Biochemist: The target is glutaredoxin: MSDVQEFIRETVTQHPVVLFMKGTAQFPQCGFSGKAIQILKSCGVKKLVTVNVLEDDEVRQGIKEFSSWPTIPQLYVAGEFIGGSDIMNEMNESGELKTLLEQSGATA

The starting binder is a nanobody: EVQLVESGGGLVQAGGSLRLSCAASGSVSNIHIMGWYRQAPGKQRVVVASIFESGVTLYSNSVKGRFTISRDNAKNTVYLQMNSLKPEDTAVYYCWLRLRGGRSYWGQGTQVTVSS

This is the structural model for those sequences.
Amino acid sequence: MSDVQEFIRETVTQHPVVLFMKGTAQFPQCGFSGKAIQILKSCGVKKLVTVNVLEDDEVRQGIKEFSSWPTIPQLYVAGEFIGGSDIMNEMNESGELKTLLEQSGATA
Amino acid sequence: EVQLVESGGGLVQAGGSLRLSCAASGSVSNIHIMGWYRQAPGKQRVVVASIFESGVTLYSNSVKGRFTISRDNAKNTVYLQMNSLKPEDTAVYYCWLRLRGGRSYWGQGTQVTVSS
Repeated sequence: MSDVQEFIRETVTQHPVVLFMKGTAQFPQCGFSGKAIQILKSCGVKKLVTVNVLEDDEVRQGIKEFSSWPTIPQLYVAGEFIGGSDIMNEMNESGELKTLLEQSGATA
Repeated sequence: EVQLVESGGGLVQAGGSLRLSCAASGSVSNIHIMGWYRQAPGKQRVVVASIFESGVTLYSNSVKGRFTISRDNAKNTVYLQMNSLKPEDTAVYYCWLRLRGGRSYWGQGTQVTVSS
């Protein structure tokens, strides 16, 4: 396991919710990443950990390998890869995303 | 098309146990998340427990320590072991799953009644 894969593993397992995104929660630099932030806020997430992949090419490539998913953003809940922008939208519309986030303790 | 069939519901006295099962059939490949919701009369449907394909589990606070969710990926089946049952656990329990990159599906529900 490479050093970047270990970093990603530790990051997603030590926090109830992690979003790998372009930009920051305060200043998203992609519409998909901005929408992901809005969805998480609407679900009541209190302490969101974000990783800005534009700051580290090894993390940017590493997260795609880690999840076997080719795009950014990527959402992790309880250490589990949930999906990207489209999946987050679908799960938000159904209420399923808020349910998982609450069960993980991220909204407390 | 995915079908979910729940079983194991029934009437039990407070403090007792029940084991729910739910088998998925049809176009089931790559089931990401399975779980249980419940709905008491006149209440909204709420989550009870969820389990990922990896085996990672999540529980609502009301059932932590009393209920255990598990899954058998080879049989596409999820289980809910319910111990130390209370009258407030009385509800219709619905099996639920989500395909990776796909839709969610629901069972028709099974009644659990806990008498005092």

Where do they meet?

Structural biologist: On a patch of the target's helices and strands, where nonpolar Ile82, Met91 and Leu100 lie among acidic Glu80, Glu90 and Glu96 and polar Gln103. The nanobody mainly uses its CDR2 and CDR3 loops, and numbering is sequential along each chain rather than by an antibody scheme. All structures and outcomes here are computed predictions, not laboratory measurements. Each trial alters the working design, meaning the best so far, and is compared with it.

Biochemist: The first substitution in the binder is Phe52Tyr, in CDR2. What happens?

Structural biologist: Phe52 rests against the target's Glu80, Ile82 and Leu100. Tyrosine ranks lower. The variant has no reliable placement on the target, so its contacts are unknown, but the added hydroxyl may be costly to bury beside nonpolar side chains.

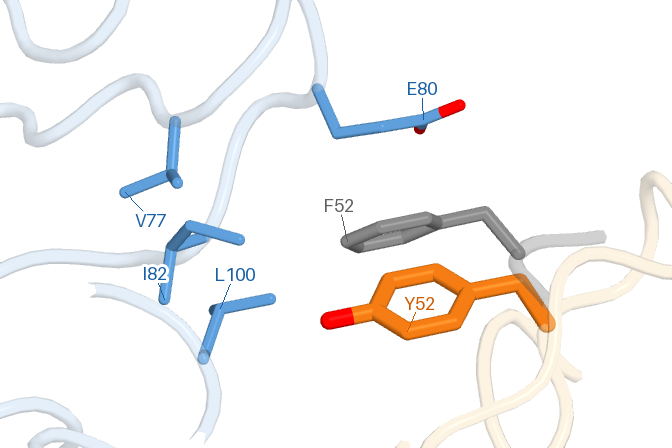
Phe52Tyr is shown with the old side chain in gray, the new one in orange, and target residues Val77, Glu80, Ile82 and Leu100 in blue. Dashes in these pictures mark polar contacts in a single prediction; the description keeps to bonds found in a majority of the models.

Biochemist: What about Ser54Ile, in the same loop?

Structural biologist: Ser54 hydrogen-bonds to the target's Glu80. The substitution is predicted to destabilize the complex. The new arrangement is uncertain, though a branched hydrocarbon plausibly makes a poor neighbor for that carboxylate.

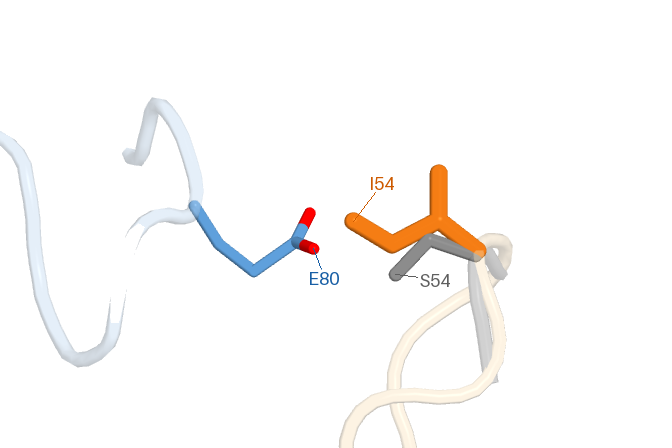
Ser54Ile is laid onto the earlier design's pose beside target Glu80.

Biochemist: And Ser50Asp, also in CDR2?

Structural biologist: Ser50 forms a hydrogen bond with the target's Gln103. With aspartate, the design ranks worse and cannot be placed with confidence. An already acidic surface probably repels the added negative charge.

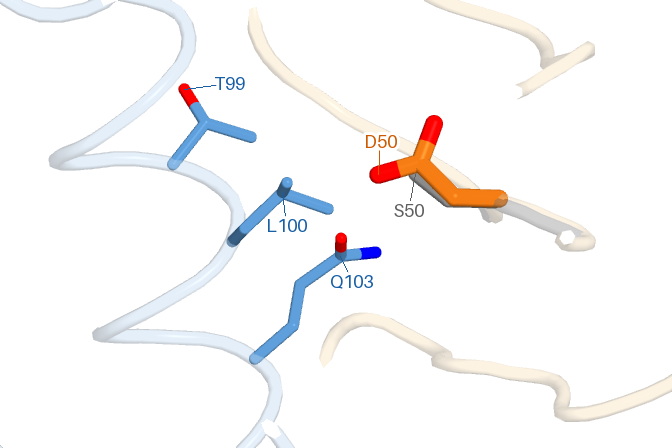
Ser50Asp is overlaid on the earlier pose with target Thr99, Leu100 and Gln103.

Biochemist: How does Val56Phe fare?

Structural biologist: Val56, in CDR2, leans on the target's Glu80. Phenylalanine ranks lower. There are no dependable contacts to inspect, but a large, rigid ring may be hard to fit here.

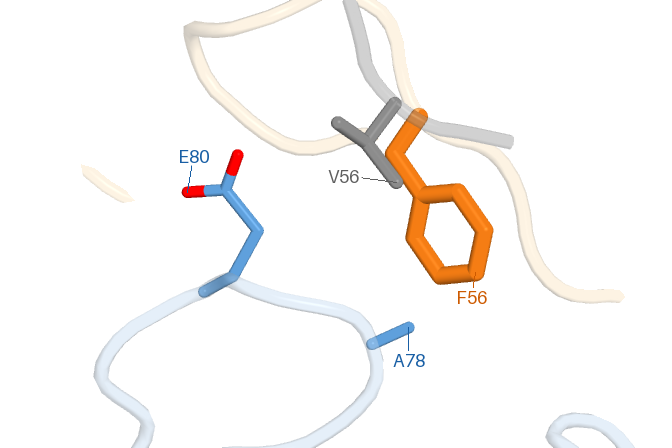
Val56Phe appears with target Ala78 and Glu80.

Biochemist: Back at position 54, what does Ser54Asn do?

Structural biologist: It replaces the hydroxyl that bonds to the target's Glu80, and the design ranks worse. Its geometry is unresolved. Since asparagine can also donate hydrogen bonds, that ability alone seems insufficient.

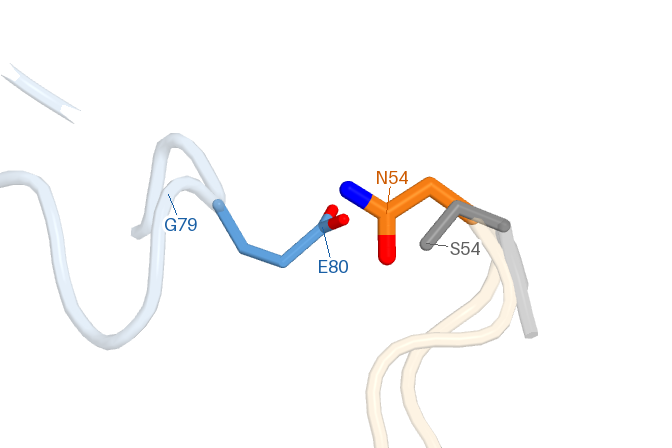
Ser54Asn is superimposed on the earlier pose near target Gly79 and Glu80.

Biochemist: And Phe52His?

Structural biologist: This exchanges the ring lying against the target's Glu80, Ile82 and Leu100 for a smaller, polar one. The exchange is predicted to destabilize the complex, and no trustworthy pose emerges. Together with tyrosine, it suggests that the ring needs to be nonpolar.

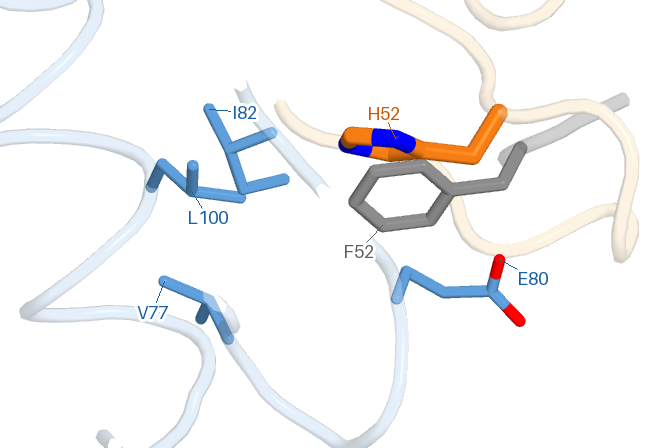
Phe52His is drawn among target Val77, Glu80, Ile82 and Leu100.

Biochemist: In CDR3, what comes of Trp96Arg?

Structural biologist: The binder's Trp96 lies against the target's Glu96 and hydrogen-bonds to it. Arginine ranks lower, with its placement in doubt. Its charge should suit a glutamate, so perhaps the broad indole matters for packing or for supporting the loop.

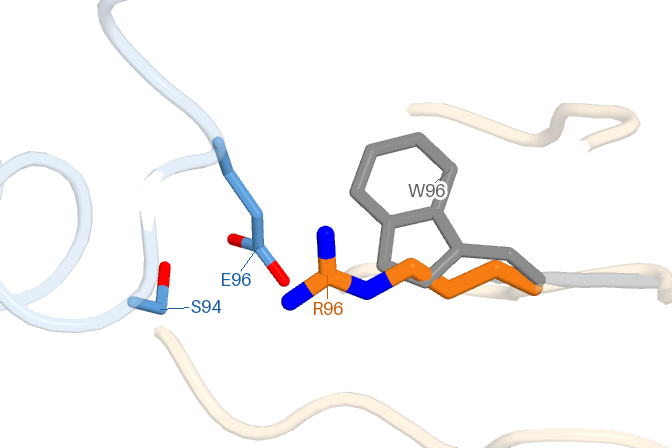
Trp96Arg is laid onto the earlier pose with target Ser94 and Glu96.

Biochemist: What about Gly102Asp?

Structural biologist: Gly102, in CDR3, only grazes the target's Glu90. The variant ranks worse and has no clear pose, so contacts explain little. Charge repulsion and the loss of glycine's backbone freedom are both possible causes.

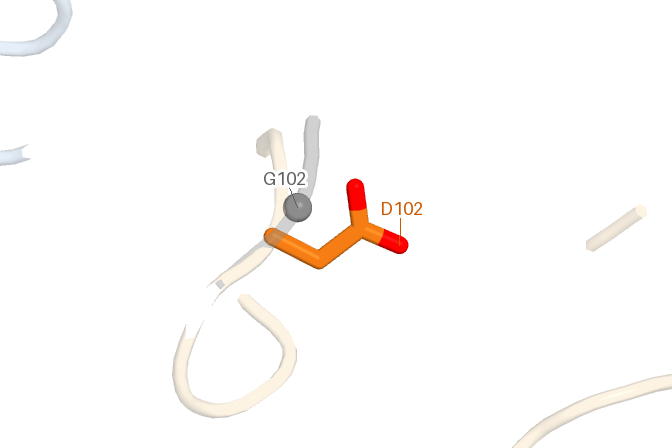
Gly102Asp is shown with no target residue close enough to draw.

Biochemist: How does Val56His compare?

Structural biologist: Valine's contact is again with the target's Glu80. Histidine ranks lower, and where it would sit is unclear. Like phenylalanine, it brings a flat ring to a place that may prefer an aliphatic shape.

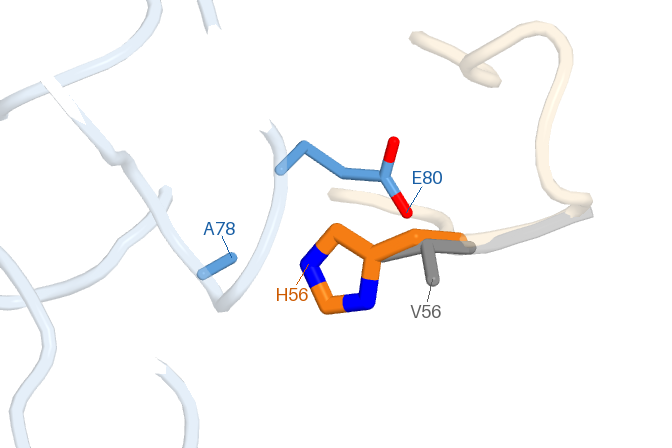
Val56His is overlaid on the earlier pose beside target Ala78 and Glu80.

Biochemist: And Ser104Thr, in CDR3?

Structural biologist: The binder's Ser104 hydrogen-bonds to the target's Glu96. Threonine is predicted to destabilize the complex. It keeps a hydroxyl, so the extra methyl might crowd or reorient that group, but the structure is too uncertain to tell.

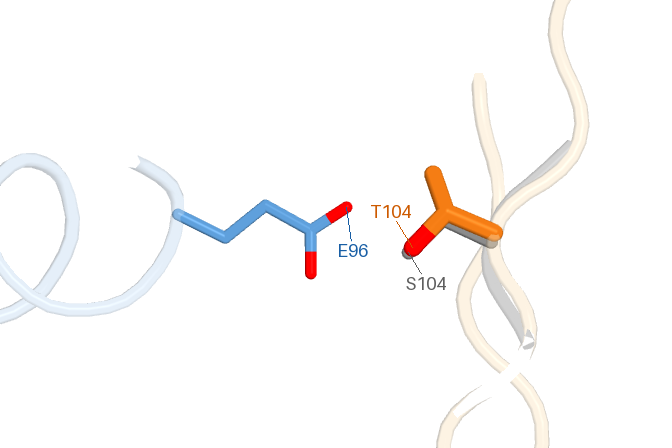
Ser104Thr is superimposed on the earlier pose with target Glu96.

Biochemist: What happens with Arg98Leu?

Structural biologist: Arg98, in CDR3, forms salt bridges with the target's Glu90 and Glu96 and touches Met91. The leucine variant ranks worse, with no settled pose. Leucine cannot pair with either acid, which is the likely cost.

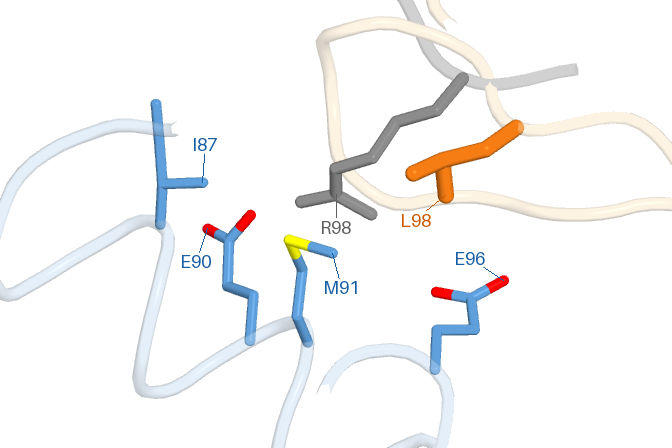
Arg98Leu appears with target Ile87, Glu90, Met91 and Glu96.

Biochemist: What does Phe52Asp give?

Structural biologist: The phenyl ring contacting the target's Glu80, Ile82 and Leu100 gives way to a short acid. This ranks lower. No new contacts can be trusted, but aspartate presumably sacrifices hydrophobic packing while bringing a like charge toward Glu80.

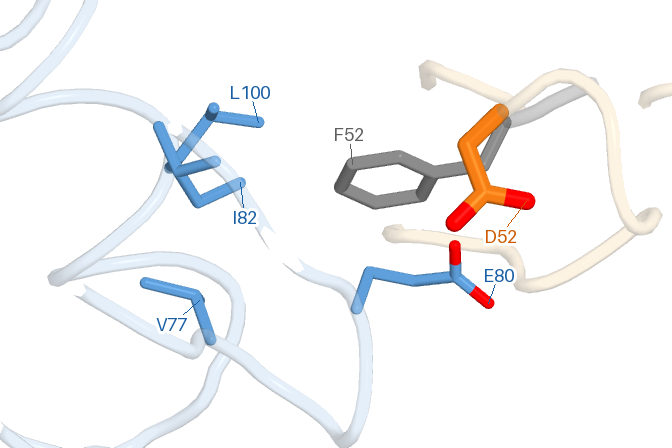
Phe52Asp is laid onto the earlier pose among target Val77, Glu80, Ile82 and Leu100.

Biochemist: And Arg98Tyr?

Structural biologist: Arginine bridges the target's Glu90 and Glu96 while resting on Met91. Tyrosine is predicted to destabilize the complex, and its placement is unreliable. As with leucine, the missing positive charge probably matters. The starting sequence remains the working design.

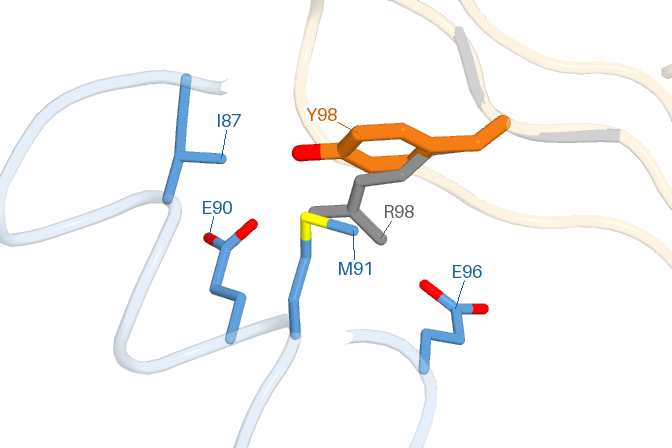
Arg98Tyr is overlaid on the earlier pose with target Ile87, Glu90, Met91 and Glu96.

Biochemist: How does Ser50Lys fare?

Structural biologist: It replaces the serine that hydrogen-bonds to the target's Gln103. The variant ranks higher and becomes the working design. Lys50 forms a salt bridge with the target's Glu96, and the nanobody shifts. Its framework Val47 moves from the target's Thr99 and Gln103 onto Glu96, while its Leu58 loses a backbone hydrogen bond to Gln103. Its CDR1 His32 now presses against the target's Phe81, and its Ser54 backbone bonds to Glu80. Given the opposite result with aspartate, charge complementarity is a likely reason, though the shift may contribute too.

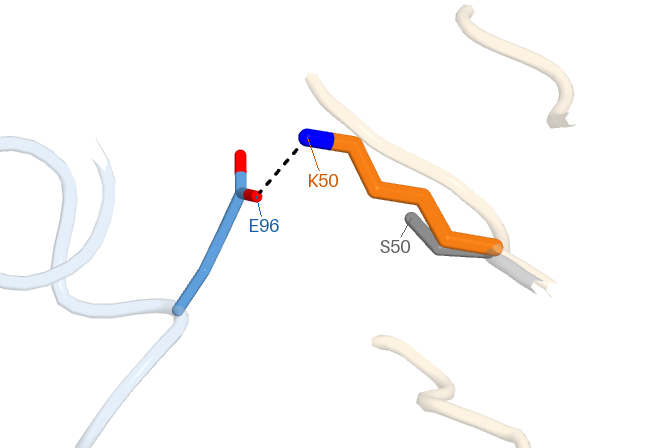
Ser50Lys is shown with target Glu96, the old binder laid onto the new pose.

Biochemist: What about Val56Leu?

Structural biologist: In the working design, Val56 still touches the target's Glu80. Leucine is predicted to stabilize the complex and is carried forward with Lys50. It keeps that contact and also reaches the target's Val77 and Leu100. Relative to the preceding design, the binder's His32 gains packing against Ile82, and its Phe52 against Leu100. A longer aliphatic chain seems to reach nonpolar surface without the rigidity of a ring, although the rings were tried before the pose shifted.

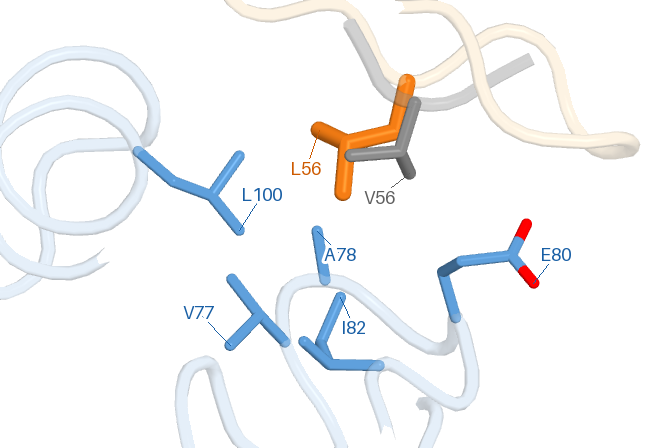
Val56Leu is drawn with target Val77, Ala78, Glu80, Ile82 and Leu100.

Biochemist: And Ser54Lys?

Structural biologist: Ser54 now hydrogen-bonds to the target's Glu80 through both backbone and side chain. Lysine ranks far better and joins the working design. It retains the backbone bond and lies against Glu80, with no salt bridge predicted. Elsewhere, the binder's Lys50 adds packing against the target's Glu96, and its Phe52 reaches Met91. Its His32 switches its hydrogen bond from the backbone of the target's Phe81 to that of Ile82, and stops packing against Ile82.

These contacts don't fully explain so large a gain. Lysine may offer a flexible chain and a broad attraction to the acidic surface, which isoleucine and asparagine lack, but those were tried in the starting design.

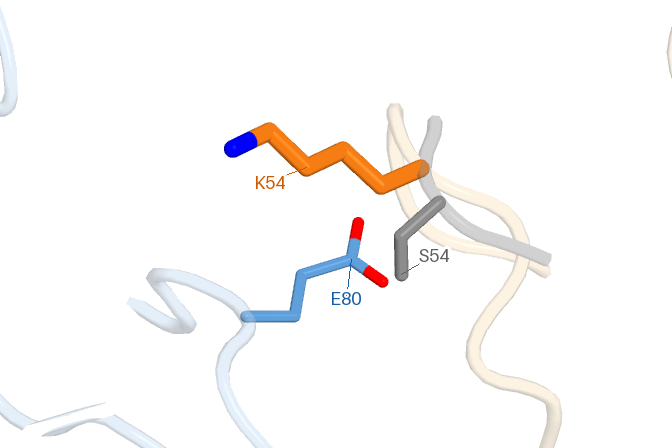
Ser54Lys appears beside target Glu80.

Biochemist: Which design is best overall?

Structural biologist: The one carrying Ser50Lys, Val56Leu and Ser54Lys, all in CDR2. It ranks far higher than the start, and its interface is predicted with confidence.

Its sequence is: EVQLVESGGGLVQAGGSLRLSCAASGSVSNIHIMGWYRQAPGKQRVVVAKIFEKGLTLYSNSVKGRFTISRDNAKNTVYLQMNSLKPEDTAVYYCWLRLRGGRSYWGQGTQVTVSS

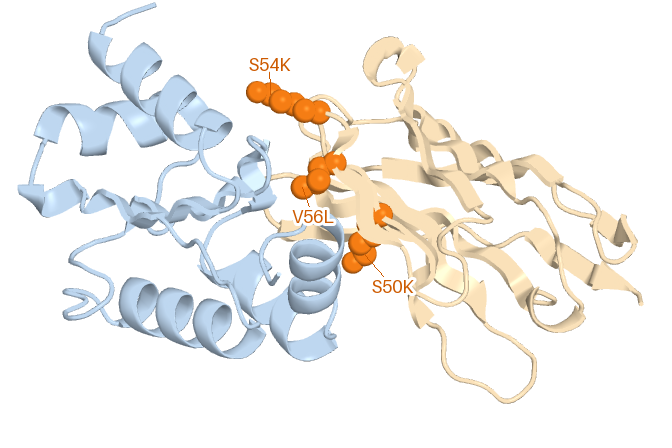
The whole final complex shows the target in pale blue and the binder in pale orange, with side chains that differ from the start as orange spheres.

Biochemist: So what does this target want from a binder?

Structural biologist: The predictions favor nonpolar packing flanked by positive charge. In CDR2, that means a hydrophobic ring at 52 against the target's Ile82, Met91 and Leu100, and leucine at 56 reaching Val77 and Leu100. Lysine suits position 50, pairing with the target's Glu96, and position 54, lying along Glu80. The loop's shape probably matters too, since the backbone of binder residues 53 through 56 hydrogen-bonds to Glu80.

In CDR3, they favor keeping Arg98, which in the final complex pairs with the target's Glu90 and rests on Ile87. The binder's Arg100 bonds to the target's backbone at Ser67 and Ser68 and lies against Trp69 and Phe81, though no trial tests its importance or that of His32.

The predictions argue against added acids at binder positions 50, 52 and 102, polar groups at 52, rings at 56, isoleucine or asparagine at 54, and losing the charge at 98. They also favor leaving the binder's Trp96 and Ser104 alone, at least in the starting pose. As Trp96Arg suggests, even on this acidic surface, positive charge is expected to help binding only where the side chain also fits.